Designing a nanobody against an integration host factor-like protein

The target is an integration host factor-like helix-two turn-helix domain-containing protein from Actinomycetes, possibly just one domain of it.

Target sequence: MALPVLTPEQRAEALEKAGVARKARGELLAAVKAGELTVSDVLAKAETDEVAKKTKVSALVKALPGVGPVKAAQILEELSIAETRRIGGLGTNQRHALLGIIA

Starting nanobody (VHH): QVQLVETGGGLVQPGGSLRLSCTASGYPFSFFRMNWVRQAPGKGLEWLSGIESDGDRTYYVDSVKGRFTISRDNAKNTLYLQMNSLQPDDTAVYFCARDRNGSSRGSIYYWGQGTQVTVSS

A model of the two together, with the target as the first chain:
Amino acid sequence: MALPVLTPEQRAEALEKAGVARKARGELLAAVKAGELTVSDVLAKAETDEVAKKTKVSALVKALPGVGPVKAAQILEELSIAETRRIGGLGTNQRHALLGIIA
Amino acid sequence: QVQLVETGGGLVQPGGSLRLSCTASGYPFSFFRMNWVRQAPGKGLEWLSGIESDGDRTYYVDSVKGRFTISRDNAKNTLYLQMNSLQPDDTAVYFCARDRNGSSRGSIYYWGQGTQVTVSS
């Protein structure tokens, strides 16, 4: 099946939704960086919240206070979690391991 | 940045009703517990009511239980307070407030500028 051609209105709506989603993800990660939300909070909400589901695990780990890109990469490697993995795509064992290593 | 904007206050006679609204922005509203607090003239802040992030549990101070109803619409980032059977000592500035932390009970840390409710004959 060929991909549908979007109307100008459909393209504008898609861009607005993408901008809203990017803003929401930024706000989520900012709350994590401020210590206002824990990894446990985000993983629990990811069961129902689409923004949380679609957030990369790498972004979540990098948002944690005191975790920079090098530590984040080390944590993901230790847990065998790909850089592109989204929170909604974590298996039960990976979720448990992530919670166990990150305080 | 976290912003909370309250509306719906006004002048009402004893026994009357008002519905307050609070529009939230700058944070993931659906992840946080929300509260209503008030401050009567010359008094400190009084916590009135709270609601869990998904709306599944609500809490009230005894003095408003049965008269006030807290609710939220996470799709609209809006918190509500339905106030019935208002009495003169309900006169206060009413604030929408967010707990600091989403995962545990904490101090109320963010609040709006408030909306005035006046109950008078």

Residues are numbered sequentially along each chain, not by an antibody scheme. The site on the target combines helical residues (E27, L28, A31, D41, V42, K45, A52) with loop residues (G35, E36, L37, T38, D49), placing two leucines among several acidic side chains and a lysine. The nanobody meets it with all three binding loops, CDR1, CDR2 and CDR3. Nothing here is measured in a lab: both the structures and the effects of mutations are computed predictions.

Each variant is made from and compared with the template, the best design so far, which at first is the starting nanobody. Mutations are always in the binder.

1. F31R. In CDR1, F31 lies against target residues L28, L37, K45 and D49. The variant scores far below the template. It has no reliable bound model, probably because a flexible, charged side chain is a poor substitute for an aromatic ring beside two leucines.

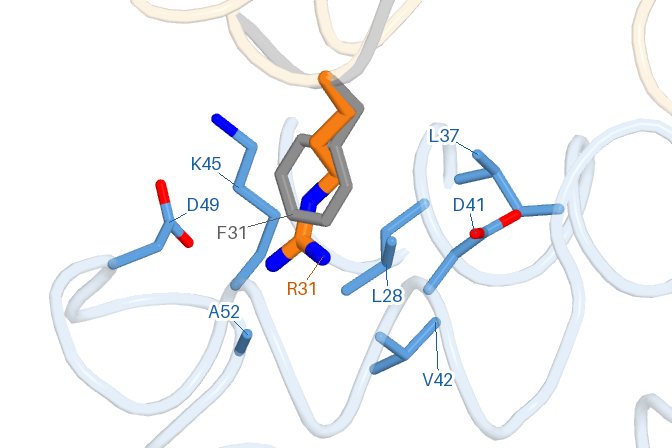
F31R laid onto the template's pose, with the old side chain in gray, the new one in orange and target residues, including L28, L37, K45 and D49, in blue. Dashes in these pictures mark polar contacts in a single prediction; the text follows the consensus of the predictions, so the two can differ.

2. F31N. The same ring, which covers the target's L28 and L37, is exchanged for a small, neutral amide. This is predicted to be strongly deleterious. Again the binder cannot be placed with confidence, which suggests that losing the ring's broad nonpolar surface is costly even when no charge is introduced.

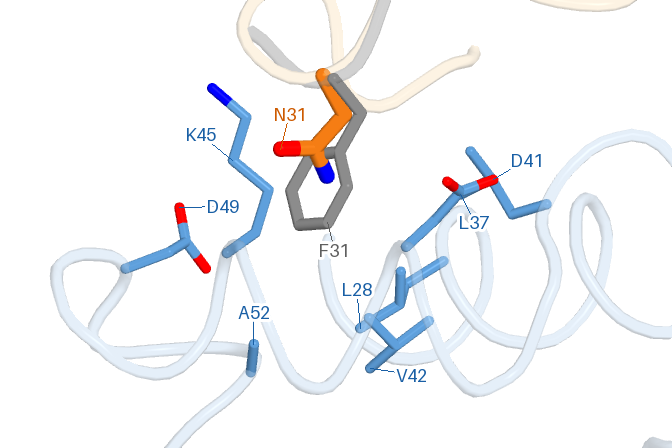
F31N laid onto the template's pose, near target residues L28, L37, K45 and D49.

3. R100K. R100 in CDR3 only grazes the target's E36. The mutation is predicted to be neutral, and the template keeps its arginine. Lysine makes the same marginal contact, so one long, positive side chain seems able to stand in for the other.

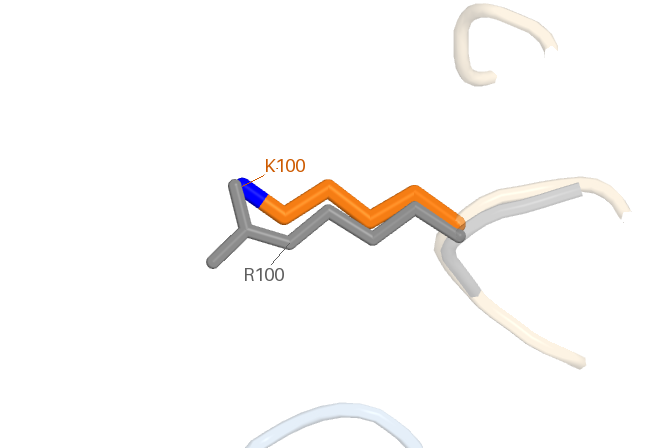
R100K, with no target residue close enough to be drawn.

4. S53D. In CDR2, S53 forms a hydrogen bond with the target's K45. Predicted affinity is lower with aspartate, even though it makes a salt bridge to that lysine. A carboxylate is costly to strip of water, and the new ion pair may not repay that cost.

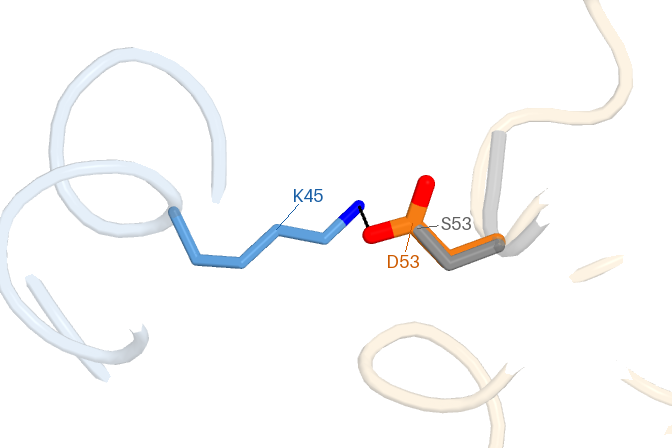
S53D beside the target's K45.

5. S30D. S30 in CDR1 hydrogen-bonds to the target's K45 through its backbone. The variant ranks about level with the template and is not adopted. The backbone bond survives, which may explain the tolerance, although the new carboxylate sits close to the like charge of the target's D49.

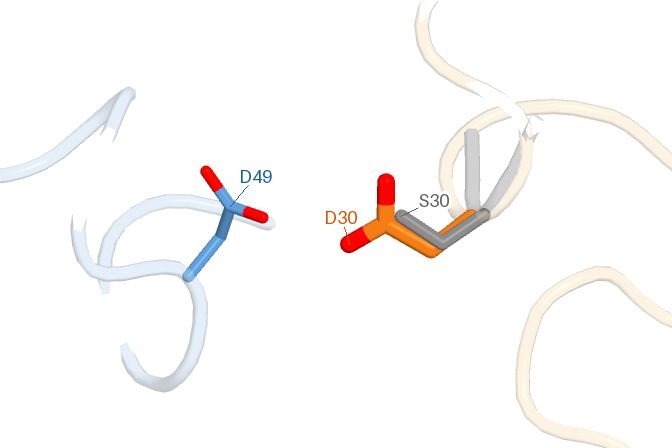
S30D with the target's D49.

6. Y110F. Y110 in CDR3 makes a hydrogen bond to the target's E36. The variant ranks worse, and its position on the target becomes uncertain. Phenylalanine keeps the ring and lacks only the hydroxyl, so losing that group's bond is the likely cause.

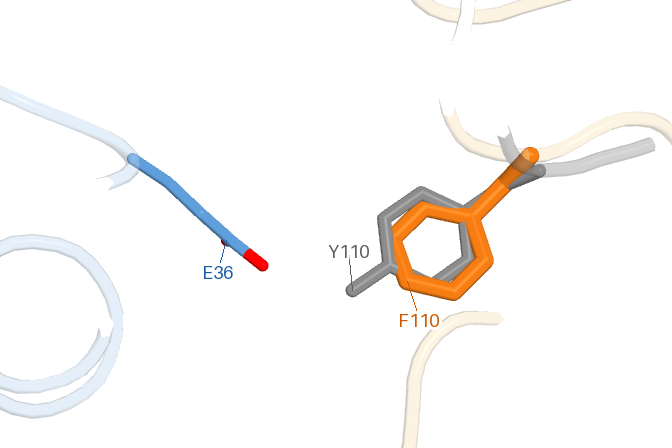
Y110F beside the target's E36.

7. S103D. S103, also in CDR3, hydrogen-bonds to the target's D41. This mutation is predicted to be damaging. No dependable pose emerges, but a carboxylate here would face another carboxylate, making repulsion a reasonable explanation.

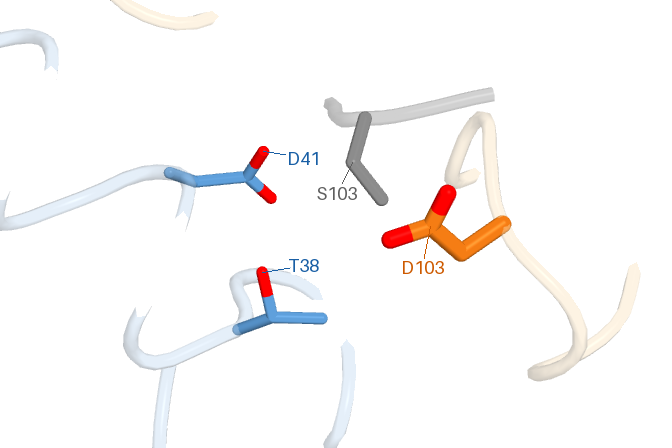
S103D laid onto the template's pose, with the target's T38 and D41.

8. P28G. P28 in CDR1 rests on a target helix at E27, L28 and A31. Predicted affinity is much lower with glycine, and the complex is no longer modelled confidently. Proline supplies both a nonpolar surface and a restrained backbone. Glycine offers neither, and either loss could be responsible.

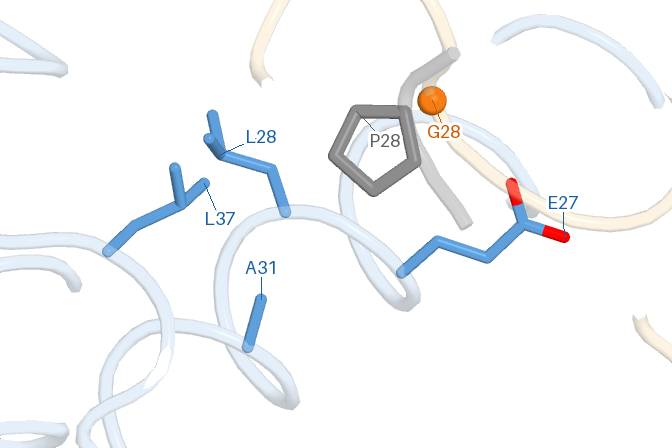
P28G with target residues E27, L28, A31 and L37.

9. R98L. R98 in CDR3 forms a salt bridge with the target's E36. The leucine variant ranks far worse and yields no trustworthy pose. Shorter and uncharged, leucine cannot pair with the glutamate, which points to this ion pair as an anchor of the interface.

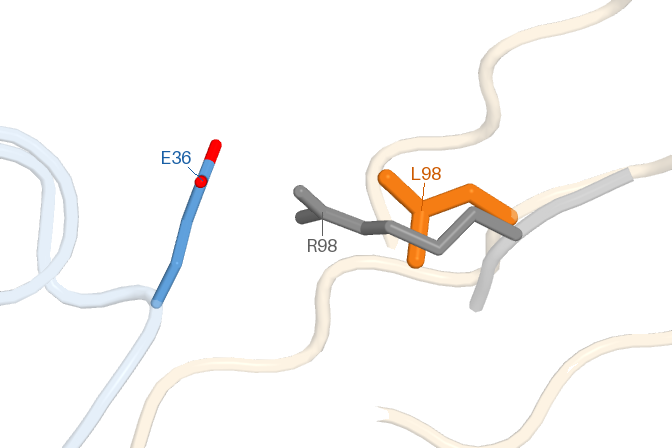
R98L laid onto the template's pose, with the target's E36.

10. F32T. F32 in CDR1 presses against the target's E36 and L37. Threonine is predicted to be severely damaging, leaving the binding geometry unresolved. Its short, branched side chain probably cannot cover the stretch of target loop that the ring reaches.

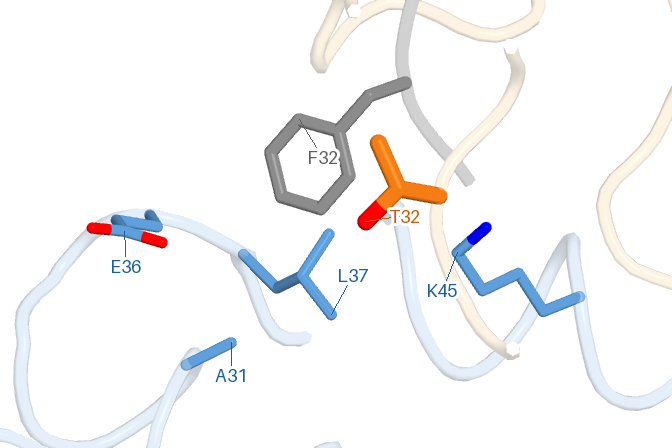
F32T with target residues A31, E36, L37 and K45.

11. S53E. The serine that hydrogen-bonds to the target's K45 now becomes glutamate. The variant scores below the template, with no well-defined placement. Since acids of both lengths lose ground, this position appears to prefer a small, neutral partner for the lysine.

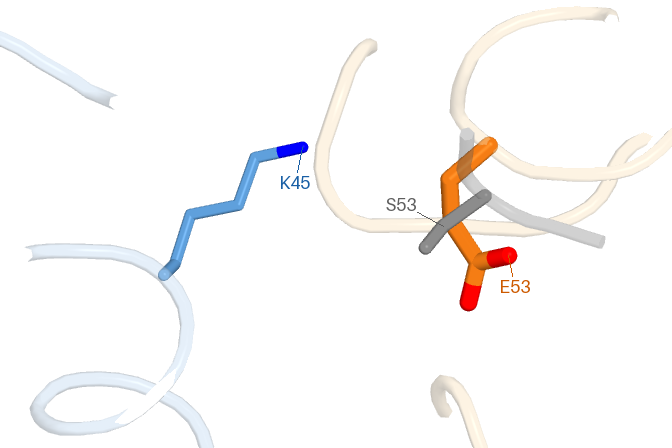
S53E beside the target's K45.

12. F31Y. A hydroxyl is added to the ring that contacts the target's L28, L37, K45 and D49. The mutation is predicted to be beneficial, and this variant becomes the template. Y31 keeps those contacts and adds a hydrogen bond to D49. Unlike arginine or asparagine, tyrosine offers a polar group while preserving the aromatic packing, which likely accounts for the gain.

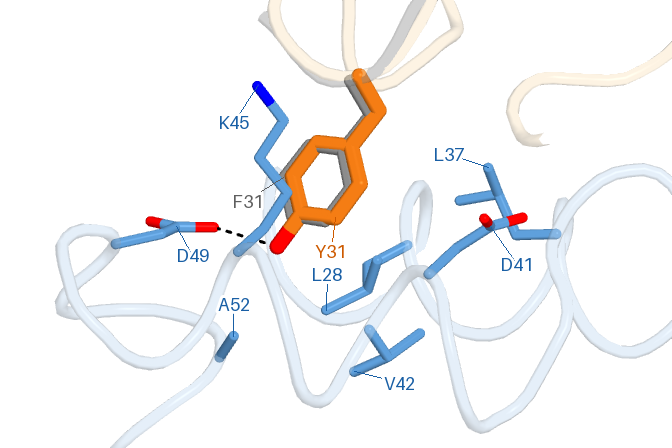
F31Y among target residues including L28, L37, K45 and D49.

13. R100Y. On the template that now carries Y31, R100 still makes only slight contact with the target's E36. Tyrosine here scores far below arginine, and no convincing complex is modelled. So faint a contact does not explain so large a drop. Given that lysine is tolerated, the cause may be the lost positive charge or a bulky ring disturbing CDR3.

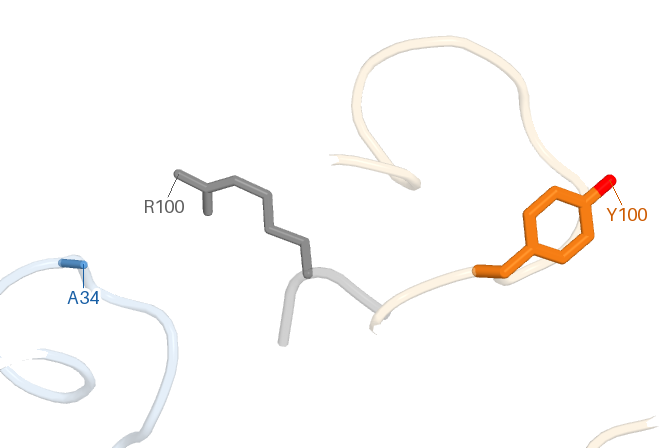
R100Y laid onto the template's pose, with the target's A34.

14. Y27N. The binder's Y27, in CDR1, just brushes the target's E27. The change is predicted to be deleterious. Asparagine keeps that light touch, and the binder's Y110 gains packing against the target's E36, so the contacts do not account for the result. Perhaps the ring at position 27 helps hold CDR1 in shape.

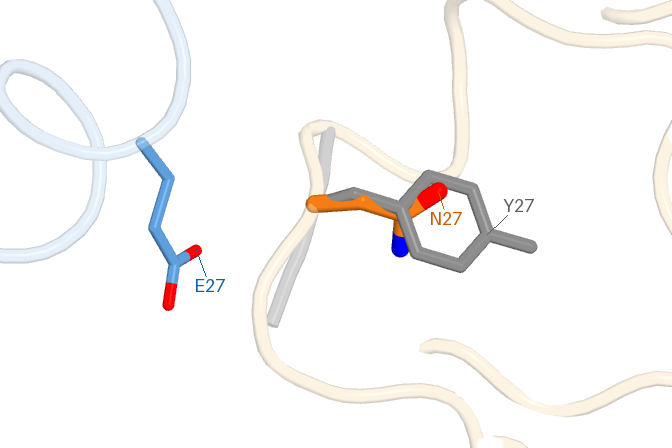
Y27N near the target's E27.

15. R100H. Histidine replaces the arginine that skims the target's E36. The variant ranks worse than the template, and H100 has no consistent contact with the target. Histidine is shorter and mostly uncharged at neutral pH, so the lysine, tyrosine and histidine results all fit a preference for a flexible, positive side chain near this acidic site.

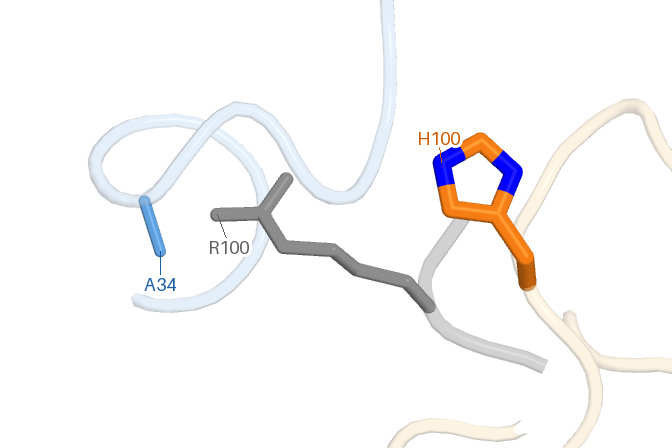
R100H with the target's A34.

16. G102A. G102 in CDR3 shares a backbone-to-backbone hydrogen bond with the target's E36. Predicted affinity is higher with alanine, and A102 joins Y31 in the template. The backbone bond persists, and the binder's Y110 now also packs against E36, although that contact appears in the lower-ranked Y27N too. One plausible reason for the gain is that alanine, being less flexible than glycine, steadies the loop in its bound shape.

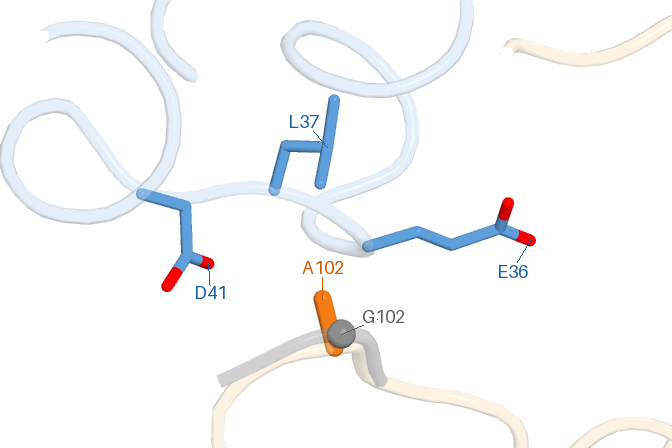
G102A with target residues E36, L37 and D41.

17. S103R. In the current template, S103 has only glancing contact with the target's T38 and D41. Arginine is predicted to be tolerated, with no clear gain, and is not carried forward. R103 settles against T38, while the binder's N101 picks up packing with the target's E36. These added contacts may be offset by the cost of ordering a long side chain.

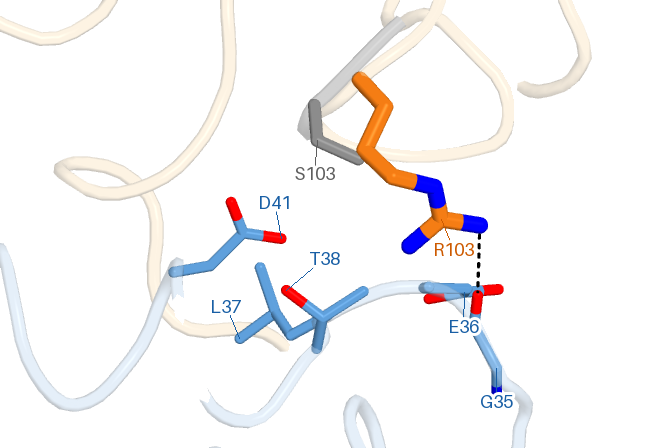
S103R with target residues G35, E36, L37, T38 and D41.

The best design overall is F31Y/G102A. It ranks far better than the starting nanobody, and its interface is predicted with moderate confidence.

Final sequence: QVQLVETGGGLVQPGGSLRLSCTASGYPFSYFRMNWVRQAPGKGLEWLSGIESDGDRTYYVDSVKGRFTISRDNAKNTLYLQMNSLQPDDTAVYFCARDRNASSRGSIYYWGQGTQVTVSS

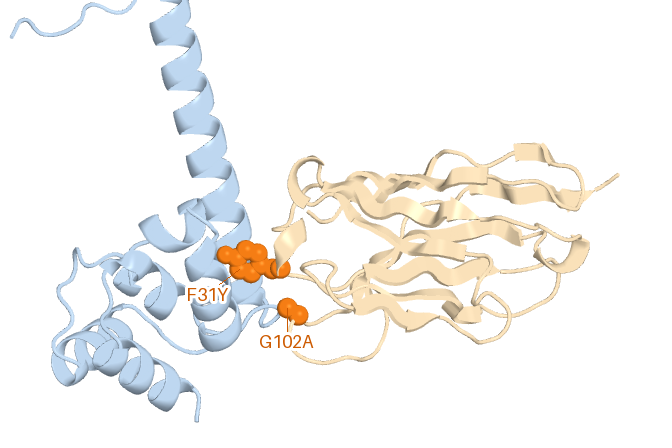
The final complex, with the target in pale blue, the binder in pale orange and the side chains changed by F31Y/G102A as orange spheres.

Against this target, the predictions favor a nonpolar CDR1 surface over the target's L28 and L37. That means proline at binder position 28 and aromatic rings at 31 and 32, with tyrosine preferred at 31, where it also bonds to the target's D49. The target's K45 is well served by the backbone of binder residue 30 and a small, neutral serine at 53.

In CDR3, the favored contacts converge on the target's E36: a salt bridge from R98, a hydrogen bond from the Y110 hydroxyl and a backbone bond from position 102, where alanine ranks above glycine. Position 100 does best with arginine or lysine despite hardly meeting the target. There is some latitude at binder positions 30 and 103, which accept aspartate and arginine respectively.

The predictions argue against removing the CDR1 rings, including the peripheral Y27, against taking away the polar partners of the target's E36, and against placing an acid at binder position 53 or 103. An added contact, even a salt bridge, does not by itself raise predicted affinity. The changes favored here are small additions that leave the residue's existing contacts intact.